A glutamine on a helix, touched by both CDR1 and CDR2 of a 113-residue nanobody, marks the binding site on this target, an LprI-like N-terminal domain protein (a lysozyme inhibitor family) from Xanthomonas. Every structure and outcome here is computed, and none is measured.

Target sequence: MKRNTMLALVVVLGGLPALAHAQDCEEGATTAAQVRNCLSGKDDALLDKAYAETLRRARTQDATLAPKLSLAQASWLKFAQDSCEYTVASSTLQTNSNDARLMCMQTFIQARIRVLNGYQRALEQER

Starting nanobody: QVQLQESGGGLVQPGGSLRLSCAASGTTFSGLKMGWYRQAPGKERELVASILSFGNARYAESVEGRFTISRDNVKNTLYLQMNSLKPEDTAMYYCRDIYADSWGQGTQVTVSS

Here is the predicted structure of the unmutated complex.
């Protein structure tokens, strides 16, 4: 038995990326818009990293998986953007619509990262 | 599949400016995630800037404050405004549809006195 309770605790203790994002972006910001733009950029970078790793693993297992993953990602992006336009258009709030779109997209991005991480784990298990 | 064509590269002096353009054809531009990449001789291709349809832009630290990415969804054109150019900005610059993994042929930017 190589793994122990301390290794599991270390993994759990490392699991607060959303709070780290907020703290980093607030430190240098003077406006709420600067914080939102910074948070959106960090989530976007994490999404691209997750997609790139998933694509790399898919190519290693079976070259025919890559175009399927690329299509799924493009379809997801279109769905997310259209969904957020509906959310903004149907809202009764009197807020900046660009800010509302960015916040809406952040929710979709965070969910998509979880899906991509699930794809990565499934590819690893099949080895 | 979108086809991409870059233009606007050239020779400039340090401190100068250039504006790169990337024309997309074969599909509408809106809804795509687009980016500019560059490759200096002997180096790996690197992200310079990326943009979503909502105008949310992201930049490499090395170009922060000097470069501005933008898009015109009516003209299906991606732009990179490059100001305060330095010799280390010398590279072939590529336009990319990021998730389709589609690249243009590139446009050369050379910054030298």

Numbering is sequential along each chain, with no antibody scheme applied. The glutamine is the target's Gln81. Each mutant is compared with the parent sequence, the best design so far, and its substitutions are kept only if it improves on that parent.

## Mutant 1: A100S

The binder's Ala100, in CDR3, only grazes target Ser70. The A100S variant shows essentially unchanged predicted binding. Serine makes the same marginal contact, so its hydroxyl seems to find no useful partner, and alanine stays.

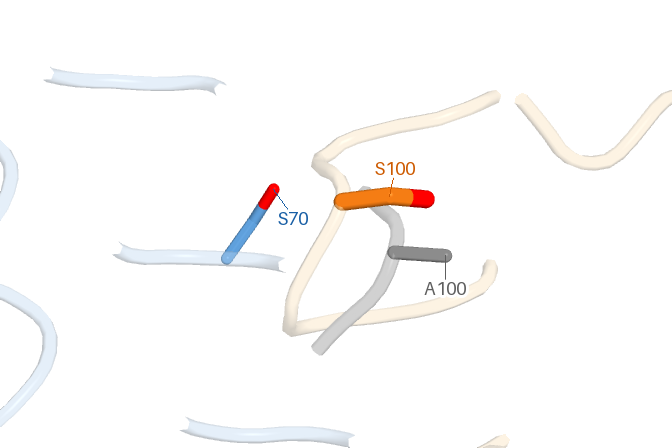
A100S beside target Ser70, with the old side chain in gray, the new one in orange and the target in blue. In every panel, a dashed line is a polar contact in that particular model; only those that persist from model to model count as bonds in the text.

## Mutant 2: G31Y and F54Y

Gly31 in CDR1 hydrogen-bonds through its backbone to target Gln81, while Phe54 in CDR2 rests against Gln81, Glu85 and Arg101. Introducing G31Y and F54Y into the binder is predicted to strengthen binding, and both enter the parent sequence.

Tyr31 lies against target Lys78 and Asp82, hydrogen-bonding to the latter. Tyr54 reaches target Met105 and forms hydrogen bonds to Glu85 and the Gln81 backbone. Hydroxyl-bearing rings plausibly suit this polar patch, though neither substitution can be credited alone.

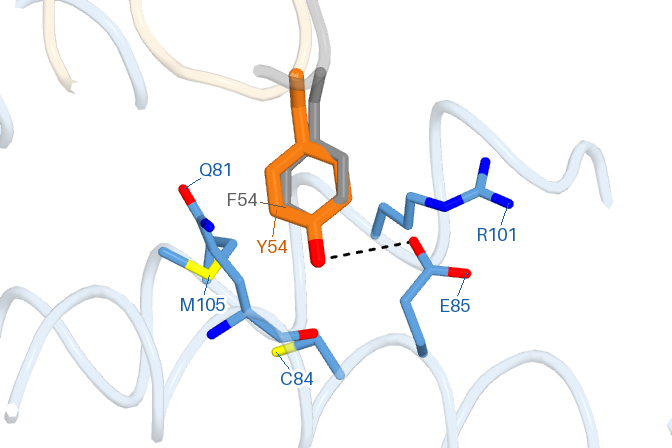
F54Y among target Gln81, Cys84, Glu85, Arg101 and Met105.

## Mutant 3: N56F

Asn56 in CDR2 hydrogen-bonds to target Ser40. Against the target, N56F makes for a better predicted binder and is carried forward. The ring covers target Ser40, Gly41 and Leu102, probably burying enough surface to outweigh the lost bond. Elsewhere, binder Tyr99 regains a hydrogen bond to target Asp48, while binder Tyr31 loses its bond to Asp82.

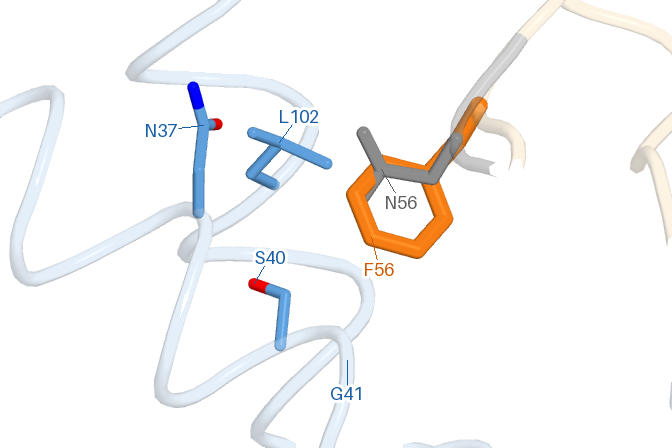
N56F with target Asn37, Ser40, Gly41 and Leu102.

## Mutant 4: A57T

Ala57 in CDR2 has no lasting contact with the target. The computed verdict on A57T is about unchanged binding. Threonine does not engage the target either, which likely explains the result, and the parent keeps alanine.

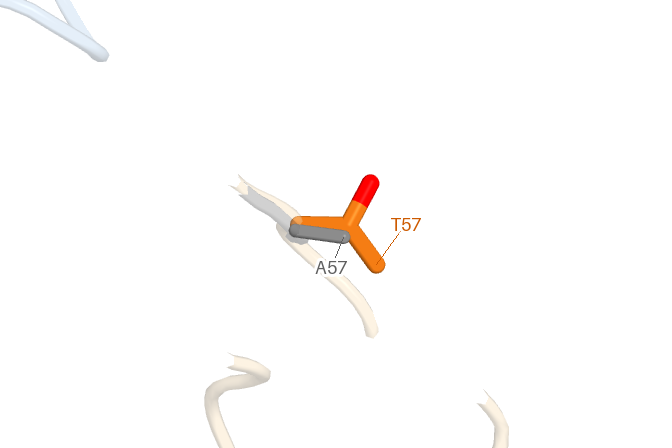
A57T, with no target residue near enough to be drawn.

## Mutant 5: K33Y, S50R and I98F

Lys33 in CDR1 forms salt bridges with target Asp44 and Asp48. Ser50 in CDR2 and Ile98 in CDR3 only brush target Asp44 and Tyr51, respectively. After K33Y, S50R and I98F, the binder is expected to hold on far more loosely than the parent does.

No reliable pose emerges, so there are no new contacts to interpret. Losing the lysine's charge pairing is a plausible cause, as is crowding by the larger side chains.

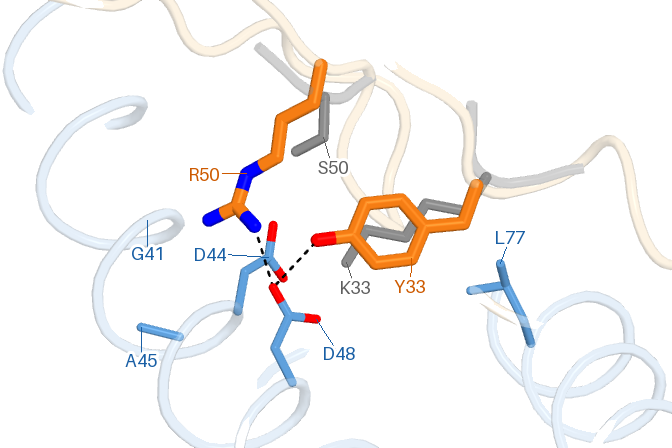
K33Y and S50R near target Asp44, Asp48 and Leu77.

## Mutant 6: Y99L and D101Y

In CDR3, Tyr99 sits against target Tyr51, Gln73 and Leu77, hydrogen-bonds to Asp48, and makes backbone bonds with Tyr51 and Ser70. Binder Asp101 pairs with target Arg59. The Y99L and D101Y variant shows greatly reduced predicted binding.

Leu99 keeps the backbone bonds but loses the Asp48 bond and the packing against target Tyr51. Tyr101 trades the salt bridge for contact with target Leu55, Arg59 and Pro67. Either exchange could be responsible.

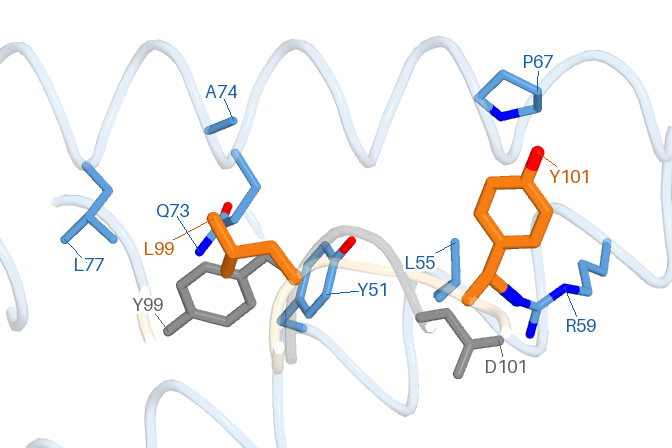
Y99L and D101Y with target Tyr51, Leu55, Arg59, Gln73 and Leu77.

## Mutant 7: Y54F and R58F

In the current parent, Tyr54 leans on target Arg101 and Met105. Arg58, also in CDR2, runs along target Gly41, Asp44 and Ala45 and forms salt bridges with Asp44 and Asp48. The phenylalanine pair Y54F and R58F is predicted to weaken binding sharply.

Phe54 retains the tyrosine's packing partners, whereas Phe58 touches target Ser40, Gly41 and Asp44 without offering a charge. The lost salt bridges are therefore the likelier cause.

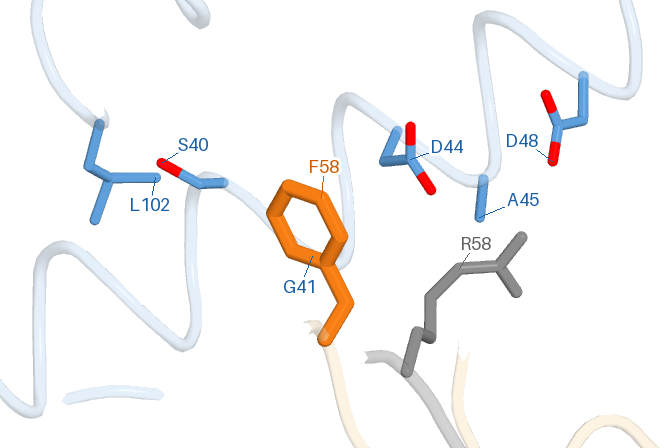
R58F beside target Ser40, Gly41, Asp44, Ala45 and Asp48.

## Mutant 8: Y54F and Y99G

Binder Tyr54 contacts target Arg101 and Met105, and binder Tyr99 occupies the patch around target Tyr51 and Leu77. Against the target, Y54F with Y99G makes for a far worse predicted binder.

The nanobody docks differently: Gly99 has no stable contact, and Phe54 moves onto target Leu47, Tyr51, Gln73, Trp76 and Leu77. Another ring taking over the vacated patch suggests that Tyr99 helps anchor the parent's pose.

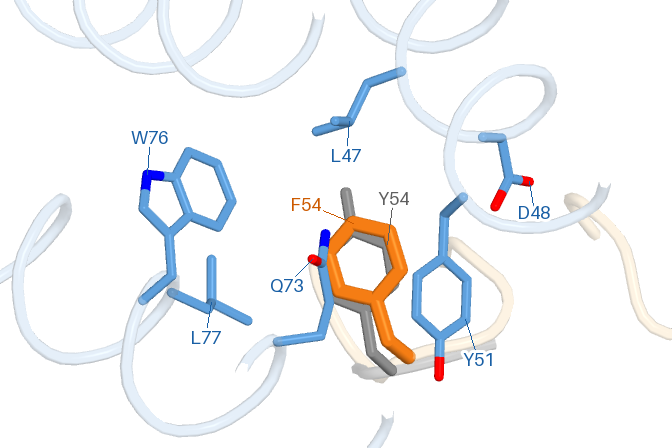
Y54F near target Leu47, Tyr51, Trp76 and Leu77, with the old binder laid onto the new pose.

## Mutant 9: S53Q, Y54I and D101Q

Ser53 in CDR2 hydrogen-bonds to target Gln81, binder Tyr54 meets Arg101 and Met105, and binder Asp101 pairs with Arg59. The computed verdict on S53Q, Y54I and D101Q is much reduced binding.

The pose shifts. Gln53 still bonds to target Gln81, but Ile54 touches only Glu85 and Gln101 only Leu55, while binder Phe56 leaves Ser40 and Gly41. Lost aromatic packing and the missing salt bridge may both contribute.

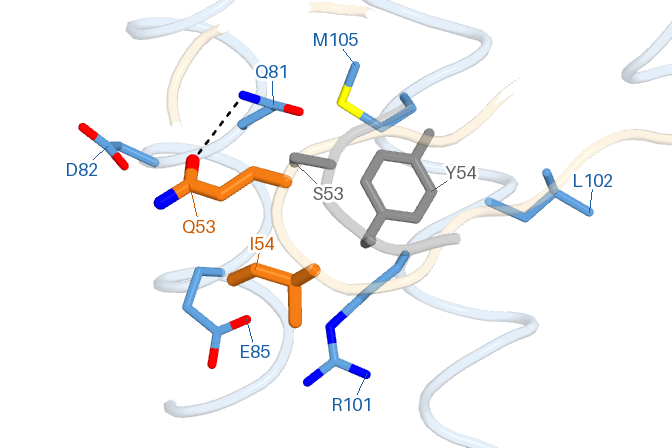
Y54I and S53Q with target Gln81, Glu85, Arg101 and Met105.

## Mutant 10: F29I, S53Y and F56Y

Phe29 in CDR1 makes no consistent target contact. Binder Ser53 bonds to target Gln81, and binder Phe56 covers Ser40, Gly41 and Leu102. After F29I, S53Y and F56Y, the binder is expected to hold on far more tightly, and this mutant becomes the parent sequence.

In a shifted pose, Tyr53 spans target Ser40, Gln81, Met105 and Ile109, and Tyr56 lies along Arg36, Asn37 and Ser40. Binder Ala57 gains a backbone hydrogen bond to Asn37 and binder Leu52 meets Asp44, although Tyr99 gives up its bonds to target Asp48 and Tyr51. Ile29 stays out of contact, so fuller packing by CDR2 is the likely source of the gain.

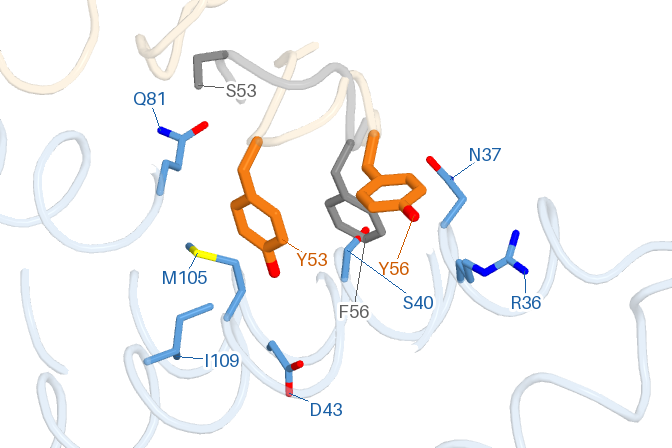
F56Y and S53Y among target Arg36, Asn37, Ser40, Gln81, Met105 and Ile109.

## Mutant 11: Y31G

In the new parent, Tyr31 engages the target only by a backbone hydrogen bond to Gln81. The Y31G variant shows about the same predicted binding. Glycine makes that bond too, suggesting that the ring is dispensable in this pose. With no improvement, the parent keeps Tyr31.

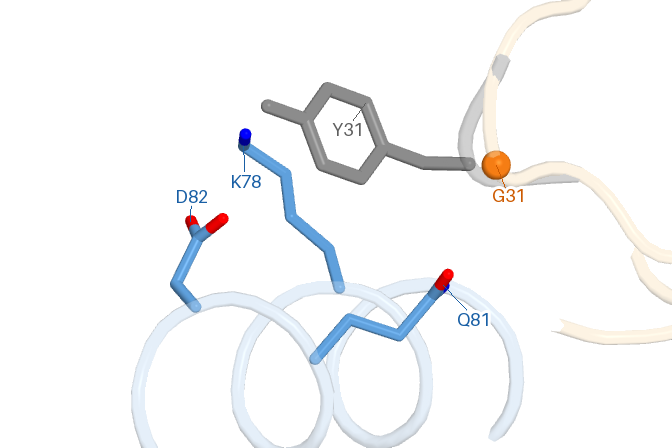
Y31G beside target Lys78, Gln81 and Asp82.

## Mutant 12: Y56Q, A57T and R58Y

Binder Tyr56 lines target Arg36, Asn37 and Ser40, while its neighbors Ala57 and Arg58 bond to Asn37 and to the Asp44–Asp48 pair, respectively. The consecutive substitutions Y56Q, A57T and R58Y are predicted to weaken binding greatly.

As the pose moves, Gln56 touches only target Leu102, Thr57 loses the backbone bond, and Tyr58 meets Gly41 with no salt bridges. A57T was neutral earlier, but in another pose, so it cannot be cleared of a share in these losses.

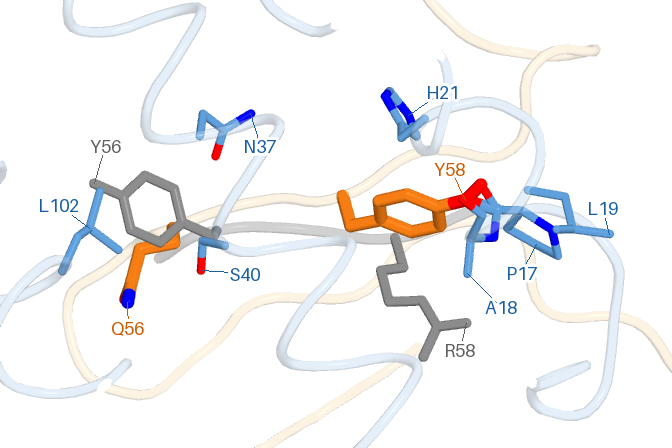
R58Y and Y56Q with target residues including Asn37, Ser40 and Leu102.

## Mutant 13: Y31W, L52D and Y54N

Binder Tyr31 makes its backbone bond to target Gln81. In CDR2, Leu52 rests on target Asp44, and Tyr54 on Arg101 and Met105. Against the target, Y31W, L52D and Y54N make for a much poorer predicted binder.

The pose shifts and Trp31 keeps the bond, but Asp52 brings a negative charge close to target Asp44, and Asn54 leaves its patch to bond with Ser40. Repulsion and lost ring packing are both plausible causes.

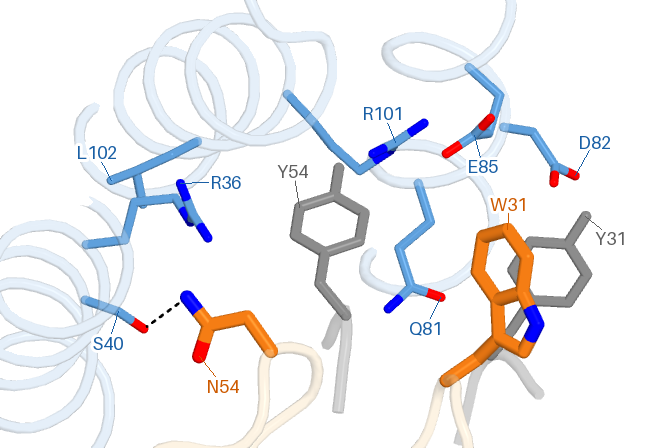
Y54N and Y31W near target Ser40, Gln81, Asp82 and Arg101.

## Mutant 14: Y31L, L52M and Y56S

The binder's Tyr31, Leu52 and Tyr56 meet target Gln81, Asp44 and the surface around Asn37, respectively. The computed verdict on Y31L, L52M and Y56S is sharply reduced binding.

Leu31 preserves the backbone bond, but Met52 and Ser56 only skim the target, and binder Tyr53 loses Ser40 and Ile109. CDR2 as a whole appears less well seated.

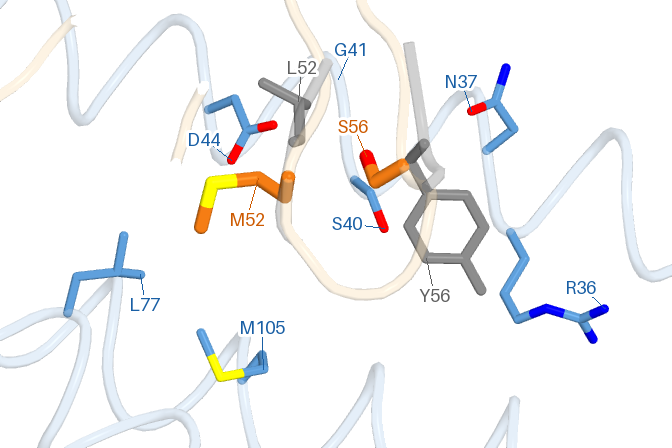
Y56S and L52M with target Arg36, Asn37, Ser40, Asp44 and Met105.

## Mutant 15: Y53S

Binder Tyr53 spans target Ser40, Gln81, Met105 and Ile109, and Y53S restores the starting residue. After this substitution, the binder is expected to hold on far more loosely than the parent does.

Serine recovers its hydrogen bond to Gln81 but cannot reach the nonpolar Met105 and Ile109. Binder Tyr56 also loses target Arg36, and Ala57 its bond to Asn37. This reversion isolates Tyr53 as important, probably both for burying surface and for positioning the loop.

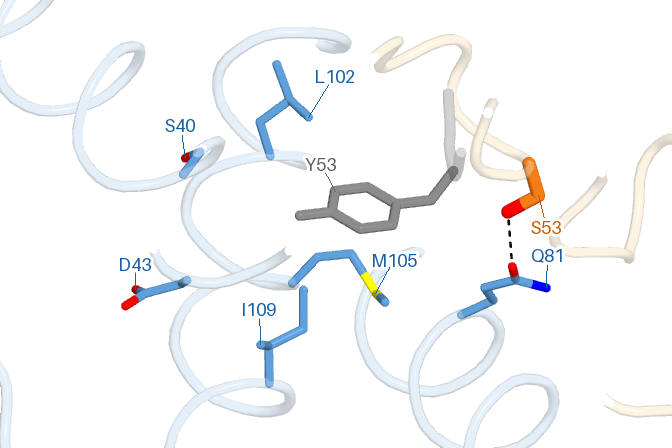
Y53S among target Ser40, Gln81, Met105 and Ile109.

## Mutant 16: Y31I and L52M

Binder Tyr31 has its backbone bond to target Gln81, and binder Leu52 lies against Asp44. The Y31I and L52M variant shows far weaker predicted binding.

Ile31 loses the bond and only brushes target Leu77 and Lys78. Met52 still meets target Asp44, though binder Arg58 no longer packs there. These modest changes do not fully explain so large a drop.

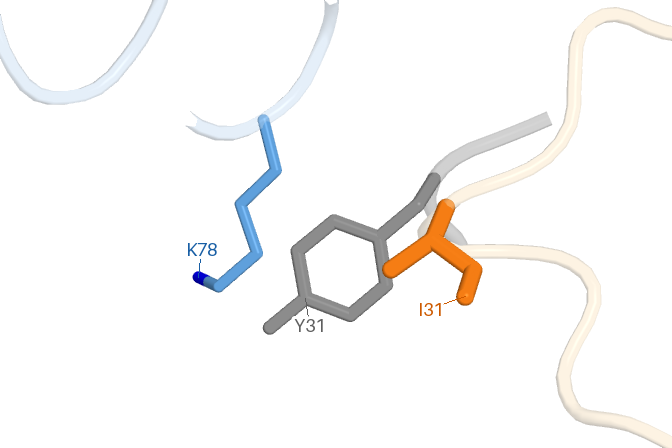
Y31I near target Lys78, with the old binder laid onto the new pose.

## Mutant 17: Y56R

Binder Tyr56 lies along target Arg36, Asn37 and Ser40. The charge-adding substitution Y56R is predicted to weaken binding severely.

Arg56 contacts target Ser40 and Leu102 and forms a salt bridge with Asp44, but binder Lys33 loses its own bridge to that aspartate, and Ala57 its bond to target Asn37. The new charge pair seems merely to displace an existing one, at the price of the ring's packing.

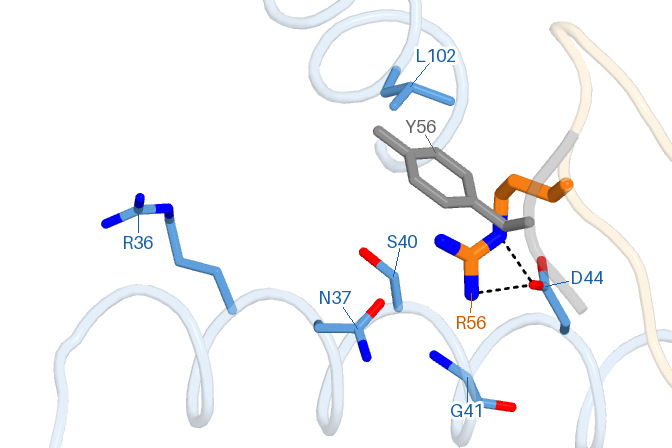
Y56R with target Arg36, Asn37, Ser40, Asp44 and Leu102.

## Mutant 18: Y54M and Y56T

Binder Tyr54 covers target Arg101 and Met105, and binder Tyr56 covers Arg36, Asn37 and Ser40. Against the target, Y54M with Y56T makes for a far worse predicted binder.

Met54 keeps those partners and adds target Leu102, whereas Thr56 reaches only Ser40, to which it hydrogen-bonds. Binder Tyr53 and Ala57 also lose contacts. This points toward the missing ring at position 56, without isolating it.

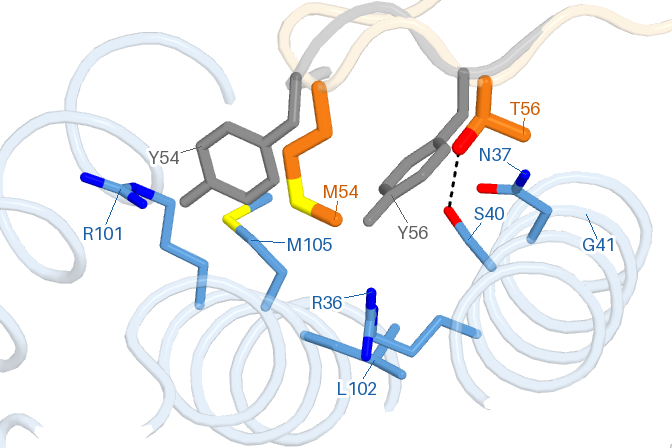
Y54M and Y56T near target Asn37, Ser40, Arg101, Leu102 and Met105.

## Mutant 19: L52K, R58K and Y99F

Binder Leu52 touches target Asp44, binder Arg58 pairs with Asp44 and Asp48, and binder Tyr99 sits against Tyr51, Gln73, Ala74 and Leu77. The computed verdict on L52K, R58K and Y99F is greatly reduced binding.

Phe99 retains that packing. Lys52 bridges to target Asp44 while binder Lys33 loses that partner, and Lys58 makes no lasting contact. The disrupted charge network is the likelier cause, suggesting that placement matters as well as charge.

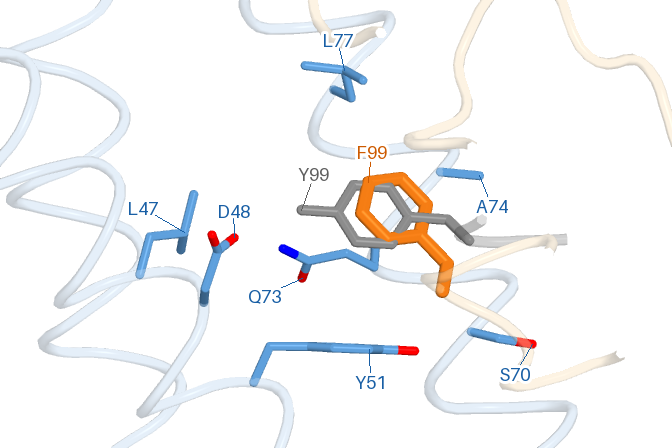
Y99F among target Tyr51, Ser70, Gln73, Ala74 and Leu77.

## What the target favors

The best design is mutant 10, predicted to bind far better than the starting nanobody through a confidently modelled interface. Relative to the start, it carries F29I, G31Y, S53Y, F54Y and N56Y.

Final sequence: QVQLQESGGGLVQPGGSLRLSCAASGTTISYLKMGWYRQAPGKERELVASILYYGYARYAESVEGRFTISRDNVKNTLYLQMNSLKPEDTAMYYCRDIYADSWGQGTQVTVSS

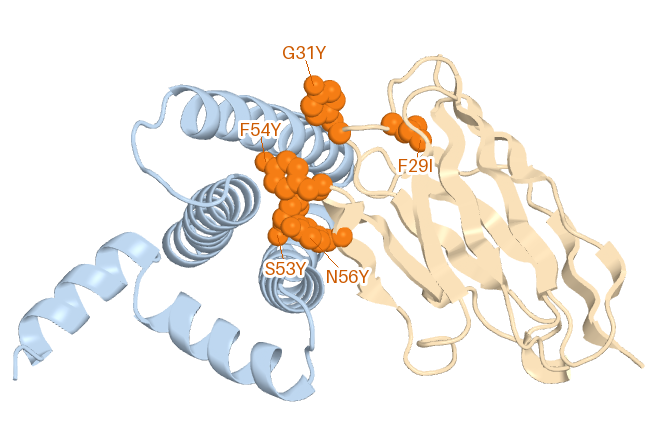
The final complex, with the target in pale blue, the binder in pale orange and side chains that differ from the start as orange spheres.

The predictions favor an aromatic CDR2. The clearest cases are tyrosine at binder position 53, reaching target Met105 and Ile109, and a ring at 56 against the helix around target Ser40. They also favor keeping binder Tyr54 against target Arg101 and Met105, and a ring at binder position 99 beside target Tyr51 and Leu77, although that evidence comes from combined substitutions.

With the same caveat, the target's Asp44 and Asp48 appear best served by binder Lys33 and Arg58, with an uncharged leucine at 52. Binder positions 31 and 57 contribute backbone hydrogen bonds that seem worth preserving. The predictions argue against shrinking the interface rings, placing an acid beside target Asp44, or adding positive charges that compete for an aspartate that is already paired.